The target was a DJ-1/PfpI domain-containing protein from Bacillales.

Target sequence: MKKTAILLYPQFSEYELSVALSILMQGNKPSVTVGLNHQPIKGESGLSCLVDSSVDEIKFSEFDSLLLPGCMDVMTFIKEPKLTEFVKQVNSSETVIASISSSPLLLAKAGLLRGRKFTVGLTEEAIENLGVFEKENYSEDVVVKDGNIITARGRGFIRFGIEFGKALKLTFDESWYKE

Starting nanobody, numbered sequentially along the chain: EVQLVESGGGLVQPGGSLRLSCAASGRYAGRYAMAWFRQAPGQEREFVAGIDPILGIPLYADSVRGRFTNSRDNSKNTLYLQMNSLRAEDTAVYYCAAGFHGYEDPRDPDRDPGYWGQGTLVTVSS

The predicted pose of the binder on its target:
């Protein structure tokens, strides 16, 4: 079974990953946390993380999926070309990509949203101002799946995790995430 | 926790102007999306104006677009609402609000902000 790459960056949103990570565990999906380097990463809520690997060390043929949390500092997605290049290199027609909140901006910069329906945790005004999105394909839905790409708004993190697990064809009990 | 203090409400004639202020303080106050809402008697609370939390772009309800100007002074964590060409239907209690999720659209009808001010009454009457 190929691995899921979980891309982490300073100020990443911990809660947005919570259900997806739980589902990867239930489905016995091997996963690797990947950072820009090996320095400790502090999430937006203060969780300190050490990553398993870095973008420069990854063997792309070992991965069939990519999980991207949001980031409070969108400049990370704009000014870090290593993140964009990593996403391009992991991507294939069969790679399942799950991107939540602000992180679909990284997919757009990488050209992966071209011709695809998507959502993103940004206002329509921000989408227009950033200039990398195809606004005609933007949806206000909480979670959008178009082929191999799942995009979501941050508040949709439960449904986002469930849709990711389904796209990976994992066995898991979604009643764990219901009240 | 975030504390929000509104000021600037009052009585004004139709066609007049008023300027509302909302000072935000407390832990992480600068990270929250902030917006103005209003509630007229017997009506649901409605969005009036806000600031896009990522790029700082002003956002408006259609009913106030062109008449109200929303702005934020980040150095003071203060949100302003300049209200011009006021009409009787603008009469309401105006609330300042801040949300837990800094990048959510304050106009989303399925999402309530987590923090509210006390409200300031605006009355437009001849």
């Amino acid at each position: 079974m190929k691995k899921t790459a979980i891309l982490l960056y300073p100020q990443f949103s911990e809660y947005e990953l919570s259900v997806a990570l739980s589902i990867l565990m239930q489905g016995n999906k091997p996963s690797v946390t990947v950072g820009l380097n090996h320095q400790p990463i502090k999430g937006e809520s203060g969780l300190s993380c050490l990553v398993d690997s870095s973008v420069d060390e990854i063997k792309f043929s070992e991965f069939d999926s990519l999980l991207l949390p949001g980031c409070m500092d969108v400049m990370t997605f704009i000014k870090e070309p290593k993140l964009t290049e990593f996403v391009k290199q992991v991507n294939s027609s069969e790679t399942v990509i799950a991107s939540i909140s602000s992180s679909p901006l990284l997919l757009a910069k990488a050209g992966l949203l071209r011709g695809r329906k998507f959502t993103v945790g940004l206002t329509e005004e921000a989408i227009e101002n950033l200039g990398v999105f195809e606004k005609e394909n933007y949806s206000e839905d909480v979670v959008v799946k178009d082929g191999n790409i799942i995009t979501a708004r941050g508040r949709g993190f439960i449904r986002f995790g469930i849709e990711f697990g389904k796209a990976l064809k994992l066995t898991f009990d979604e009643s764990w995430y219901k009240e | 926790e975030v504390q929000l203090v509104e000021s600037g409400g009052g009585l004004v004639q139709p066609g007049g102007s008023l300027r509302l202020s909302c000072a935000a303080s407390g832990r992480y106050a600068g990270r929250y999306a902030m917006a103005w809402f209003r509630q007229a008697p017997g009506q649901e609370r409605e969005f009036v104006a806000g600031i896009d939390p990522i790029l700082g772009i002003p956002l408006y309800a259609d009913s106030v677009r062109g008449r109200f100007t929303n702005s934020r002074d980040n150095s003071k964590n203060t949100l302003y609402l300049q209200m011009n060409s006021l009409r009787a239907e603008d009469t309401a209690v105006y609330y300042c609000a801040a949300g837990f999720h800094g990048y959510e659209d304050p106009r989303d009808p399925d999402r309530d902000p987590g923090y509210w001010g006390q409200g300031t009454l605006v009355t437009v009457s001849s």

All structures and binding effects described here were computed, and none was measured in an experiment.

The first step changed the binder's arginine 31 to phenylalanine, leucine 55 to serine and aspartate 108 to glutamate. On the target, Arg31 in CDR1 had hydrogen-bonded to Gln11 and the Glu44 backbone and touched Met72. Leu55 in CDR2 had rested against Ala126, Asn129 and Leu130, and Asp108 in CDR3 had formed a salt bridge with Arg155. Predicted affinity decreased relative to the starting design. The variant could not be placed reliably, leaving the cause open.

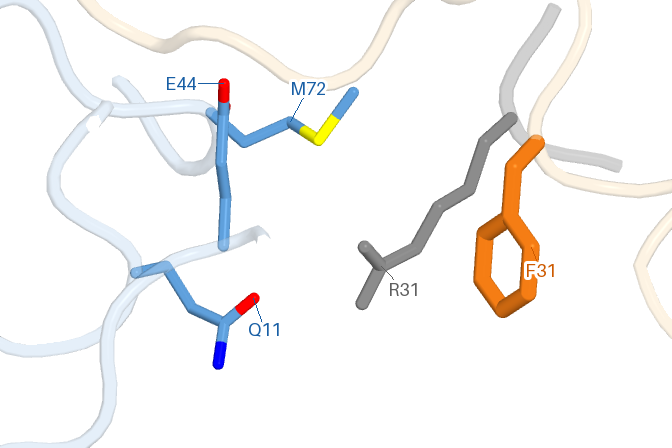
Arginine 31 to phenylalanine, overlaid on the earlier pose near target Gln11, Glu44 and Met72, with the old side chain gray, the new one orange and target residues blue. Throughout, dashed lines are the polar contacts of just the one model drawn; a bond that most other predictions lack is treated as absent in the text.

Step two changed aspartate 52 to phenylalanine (CDR2) and aspartate 105 to serine (CDR3). Both aspartates had touched the target's Thr123, Asp52 with a hydrogen bond. The pair was predicted to be highly detrimental to binding. No dependable pose emerged, though phenylalanine's side chain could not have kept that bond.

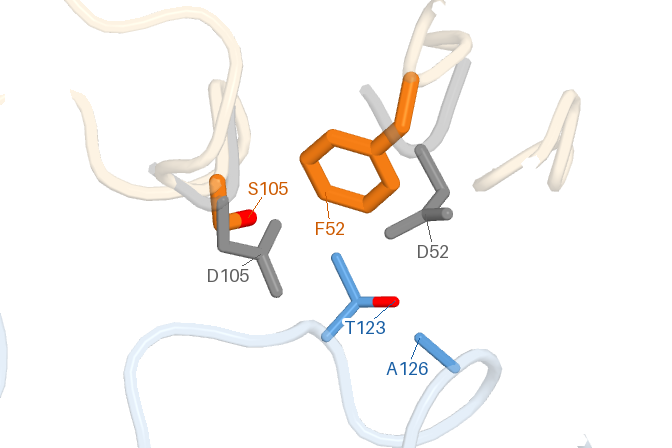
Aspartate 52 to phenylalanine and aspartate 105 to serine, overlaid on the earlier pose near target Thr123 and Ala126.

Step three combined leucine 59 to methionine (CDR2) with glutamate 104 to proline and arginine 107 to glycine (CDR3). Leu59 had leaned on the target's Glu125, Glu104 had lain against its Arg155, and Arg107 had formed a salt bridge with Glu125. Introduced together, the mutations produced a large loss in predicted binding. The pose was uncertain, but removing charges that complemented the target may have contributed.

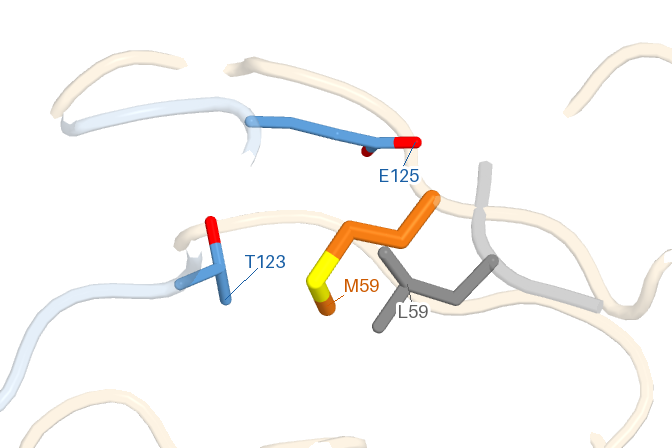
Leucine 59 to methionine, with target Thr123 and Glu125.

Step four tried arginine 31 to lysine, leucine 59 to tryptophan and aspartate 105 to glycine. The original residues had met the target at Gln11, Glu44 and Met72, at Glu125, and at Thr123, respectively. The variant showed poorer predicted binding. Without a trustworthy pose, no single mutation could be blamed.

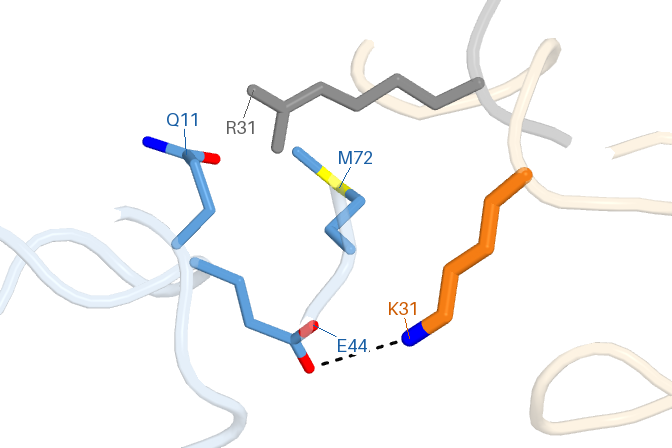
Arginine 31 to lysine, with target Gln11, Glu44 and Met72.

Step five changed aspartate 52 to threonine, isoleucine 54 to valine (CDR2) and tyrosine 103 to methionine (CDR3). Asp52 had bonded to the target's Thr123, and Ile54 had touched Val74 and Leu122. Tyr103 had hydrogen-bonded to Glu44 and contacted Cys71, Met72 and Ser101. Computed binding was down against the starting design. The placement was again unreliable, although methionine lacked tyrosine's ring and hydroxyl.

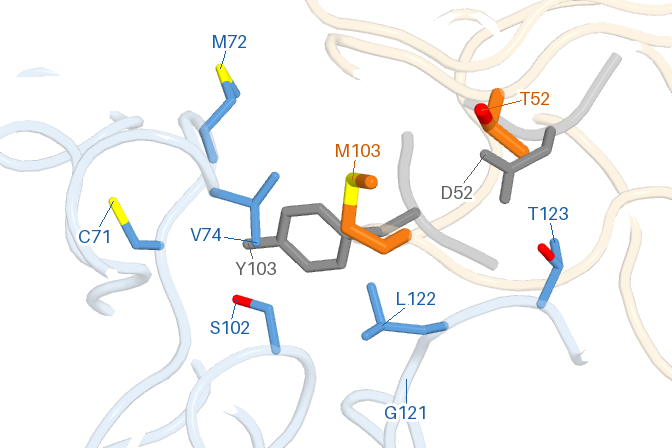
Tyrosine 103 to methionine and aspartate 52 to threonine, with target residues including Cys71, Met72, Val74 and Thr123.

Step six made one mutation, leucine 59 to histidine, at the residue lying against the target's Glu125. As a result, predicted affinity fell, and the starting design remained the best so far. There was no clear pose to inspect, but the trouble with methionine, tryptophan and now histidine was consistent with a preference for leucine's branched, nonpolar shape.

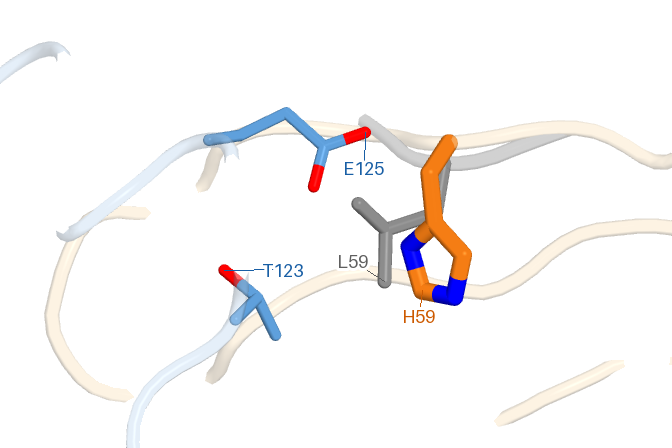
Leucine 59 to histidine, overlaid on the earlier pose near target Thr123 and Glu125.

Step seven tested isoleucine 54 to valine alone, at the contact with the target's Val74 and Leu122. Predicted affinity increased, making this the best design so far. Val54 kept Val74 but no longer reached Leu122, while the binder's Tyr103 gained contact with Val74. A side chain one carbon smaller may have let the loops settle better against this hydrophobic patch. The result also suggested that step five's loss came from its other mutations.

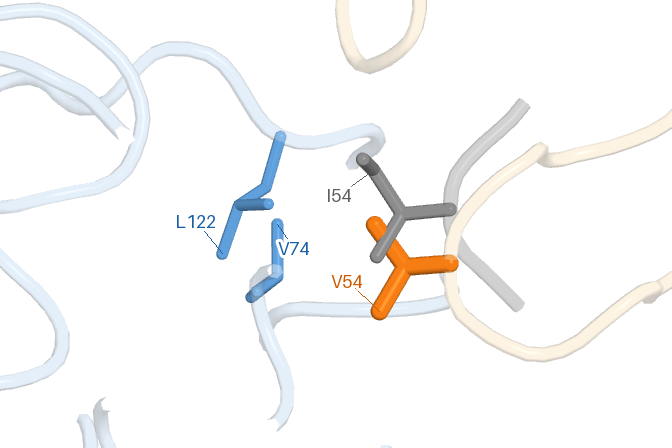
Isoleucine 54 to valine, with target Val74 and Leu122.

Step eight changed leucine 55 to proline, histidine 101 to glycine (CDR3) and aspartate 105 to proline. Leu55 had covered the target's Ala126, Asn129 and Leu130. His101 had touched Tyr15 and hydrogen-bonded to Glu44, and Asp105 had touched Thr123 near the like-charged Glu125. The combination was predicted to be very harmful to binding and gave no credible pose. Proline restricts a backbone and glycine loosens it, so the loops may have changed shape.

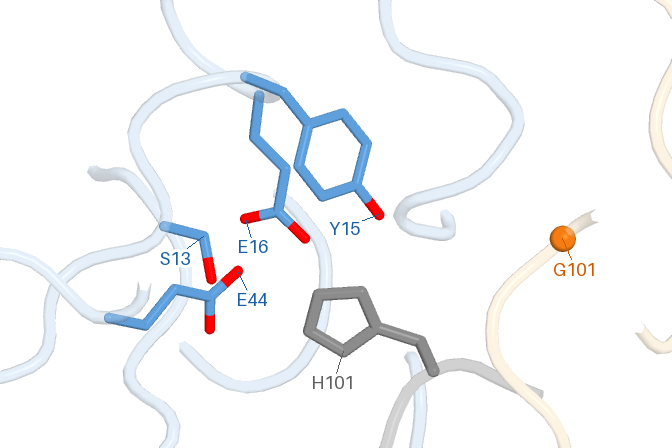
Histidine 101 to glycine, overlaid on the earlier pose near target Ser13, Tyr15, Glu16 and Glu44.

Step nine revisited two of those sites, with leucine 55 to isoleucine at the target's Ala126, Asn129 and Leu130, and aspartate 105 to tyrosine at Thr123. Introduced into the best design so far, they produced a predicted loss in binding. Ile55 kept the same partners and Tyr105 reached Leu122 as well as Thr123, but the binder's Ile57 lost the target's Asn129. Either altered shape might have disturbed the fit along this helix.

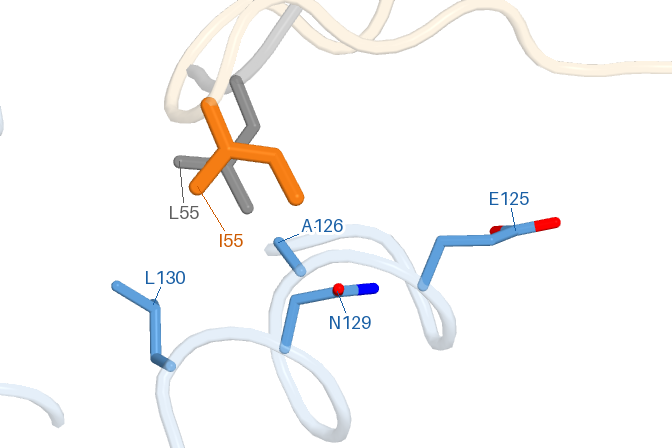
Leucine 55 to isoleucine, with target Glu125, Ala126, Asn129 and Leu130.

Step ten paired arginine 31 to asparagine with arginine 111 to leucine (CDR3). In the current model, Arg31 had touched the target's Met72, and Arg111 had pressed against the like-charged Arg155. The variant showed essentially unchanged predicted binding and was not kept. Both replacements only grazed those partners, so relief of repulsion may have offset lost contact, or neither site mattered much.

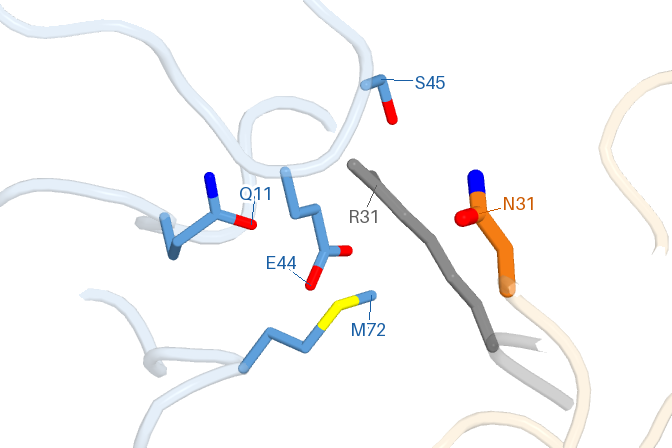
Arginine 31 to asparagine, with target Gln11, Glu44, Ser45 and Met72.

Step eleven changed isoleucine 57 to leucine (CDR2), histidine 101 to arginine and proline 109 to isoleucine (CDR3). Ile57 had contacted the target's Glu125 and Asn129, His101 had met Tyr15 and Glu44, and Pro109 had no lasting partner. Computed binding was up, and all three mutations joined Val54 in the best design so far. Leu57 kept both partners, Arg101 kept only Tyr15, and Ile109 stayed clear of the target, while the binder's Tyr103 lost Cys71 and Val74. These contacts did not explain the gain.

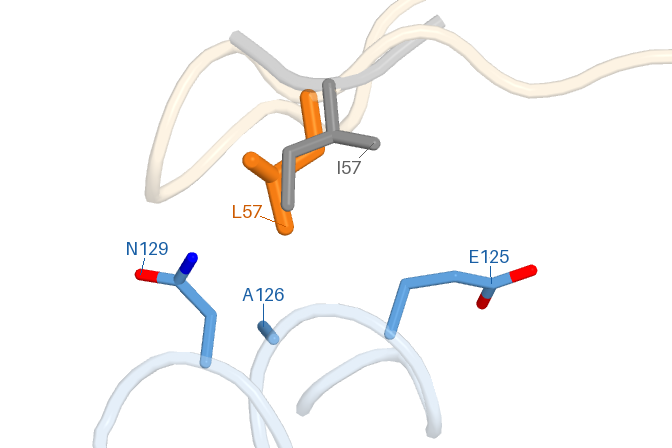
Isoleucine 57 to leucine, with target Glu125, Ala126 and Asn129.

Step twelve changed aspartate 52 to glutamate, lengthening the side chain that had hydrogen-bonded to the target's Thr123. Predicted affinity was neither appreciably gained nor lost, and Asp52 stayed. Glu52 touched Thr123 without the bond, while the binder's Arg31 regained its bond to the target's Glu44 backbone, perhaps in compensation.

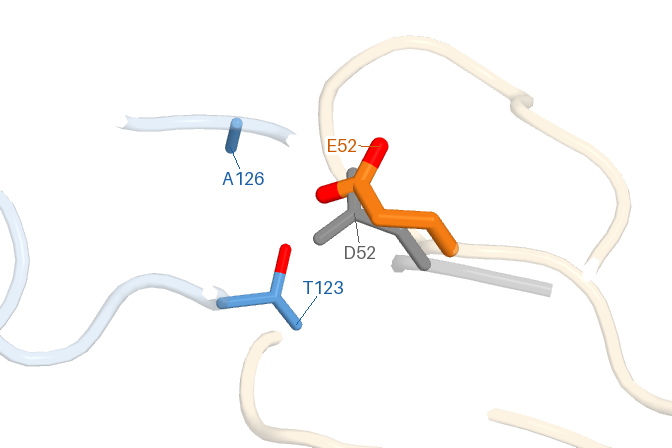
Aspartate 52 to glutamate, with target Thr123 and Ala126.

Step thirteen changed arginine 111 to tryptophan, removing a positive charge near the target's Arg155. Predicted affinity decreased relative to the best design so far. Trp111 found no stable partner, and the binder's Glu104 lost a hydrogen bond to the target's Gly154 backbone. Since leucine had been tolerated here alongside another mutation, bulk seemed a likelier cause than lost charge.

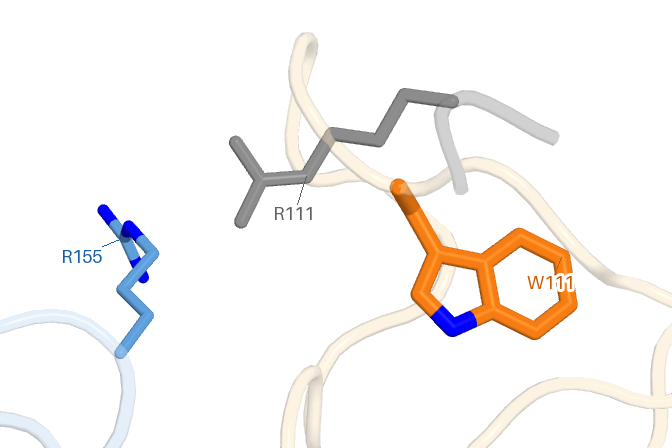
Arginine 111 to tryptophan, with target Arg155.

Step fourteen combined aspartate 52 to glutamate, at the bond to the target's Thr123, with arginine 111 to tyrosine, near its Arg155. The pair was predicted to be roughly neutral for binding and was set aside. Glu52 touched Thr123 and Ala126, while Tyr111 made no lasting contact. The binder's Arg31 and Leu55 picked up the target's Met72 and Met75, respectively, to no evident benefit. Position 111 apparently tolerated a ring smaller than tryptophan's.

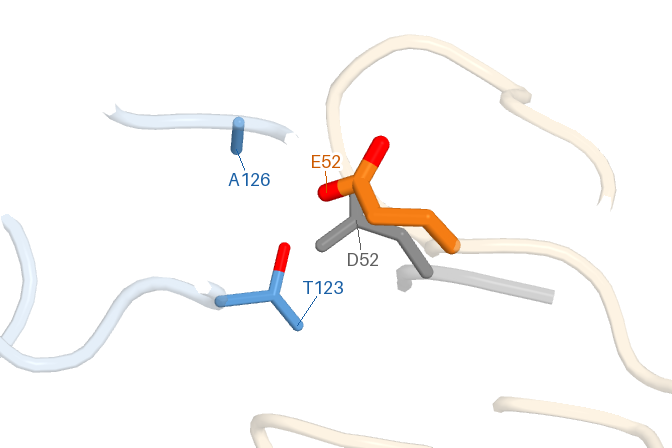
Aspartate 52 to glutamate, with target Thr123 and Ala126.

Step fifteen changed proline 106 to leucine, at a CDR3 residue that had only brushed the target's Thr123. The mutation produced a large loss in predicted binding. Leu106 sat against Thr123 and the binder's Arg31 gained Met72, but its Asp105 lost Thr123 and its Val54 lost a renewed contact with Leu122. Proline's rigid ring had probably held the loop in a shape that served its neighbors.

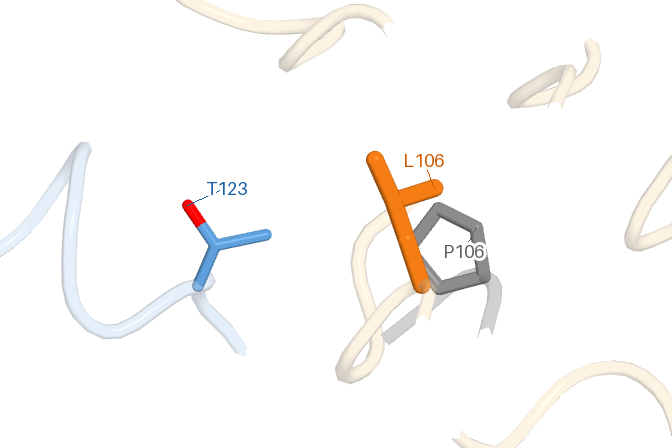
Proline 106 to leucine, with target Thr123.

Step sixteen changed aspartate 112 to glycine and proline 113 to aspartate, at CDR3 residues with no consistent target contact. The variant showed better predicted binding, and both mutations were kept. Neither new residue engaged the target. The binder's Arg101 now lay near the like-charged Arg155, Asp52 fitted less closely against Thr123, and Glu104 lost its bond to Gly154. Those shifts did not account for the gain, which may have come from a more accommodating loop.

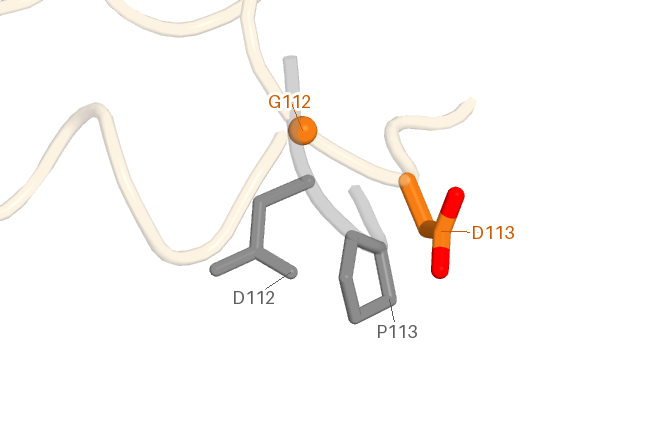
Aspartate 112 to glycine and proline 113 to aspartate, with no target residue close enough to draw.

That variant was the best overall, carrying Val54, Leu57, Arg101, Ile109, Gly112 and Asp113. It was predicted to bind far better than the start, with moderate confidence in its interface.

Final sequence: EVQLVESGGGLVQPGGSLRLSCAASGRYAGRYAMAWFRQAPGQEREFVAGIDPVLGLPLYADSVRGRFTNSRDNSKNTLYLQMNSLRAEDTAVYYCAAGFRGYEDPRDIDRGDGYWGQGTLVTVSS

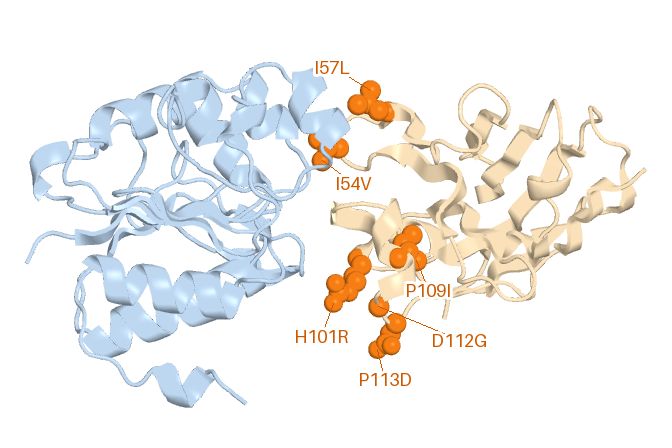
The final complex, with the target pale blue, the binder pale orange and the mutated side chains as orange spheres.

Against this target, the predictions favored branched, nonpolar side chains in CDR2: a small valine at binder position 54 for the target's Val74 and Leu122, and leucines at 55, 57 and 59 along the helical face from Glu125 to Leu130. The binder's Asp52 hydrogen-bonded to the target's Thr123, though glutamate was tolerated. In CDR3, Tyr103 covered the target's Met72 and Asp105 touched its Thr123. Complementary charges completed the interface, with binder Glu104 pairing with target Arg153 and Arg155, and binder Arg107 with target Glu125.

The predictions argued against replacing the binder's Pro106 with leucine, or placing histidine at 59 or tryptophan at 111. Combinations that stripped charges or put proline or glycine at contact sites also fared poorly. They favored modest changes in hydrophobic shape and left room to vary CDR3 positions 109, 112 and 113, which did not steadily touch the target.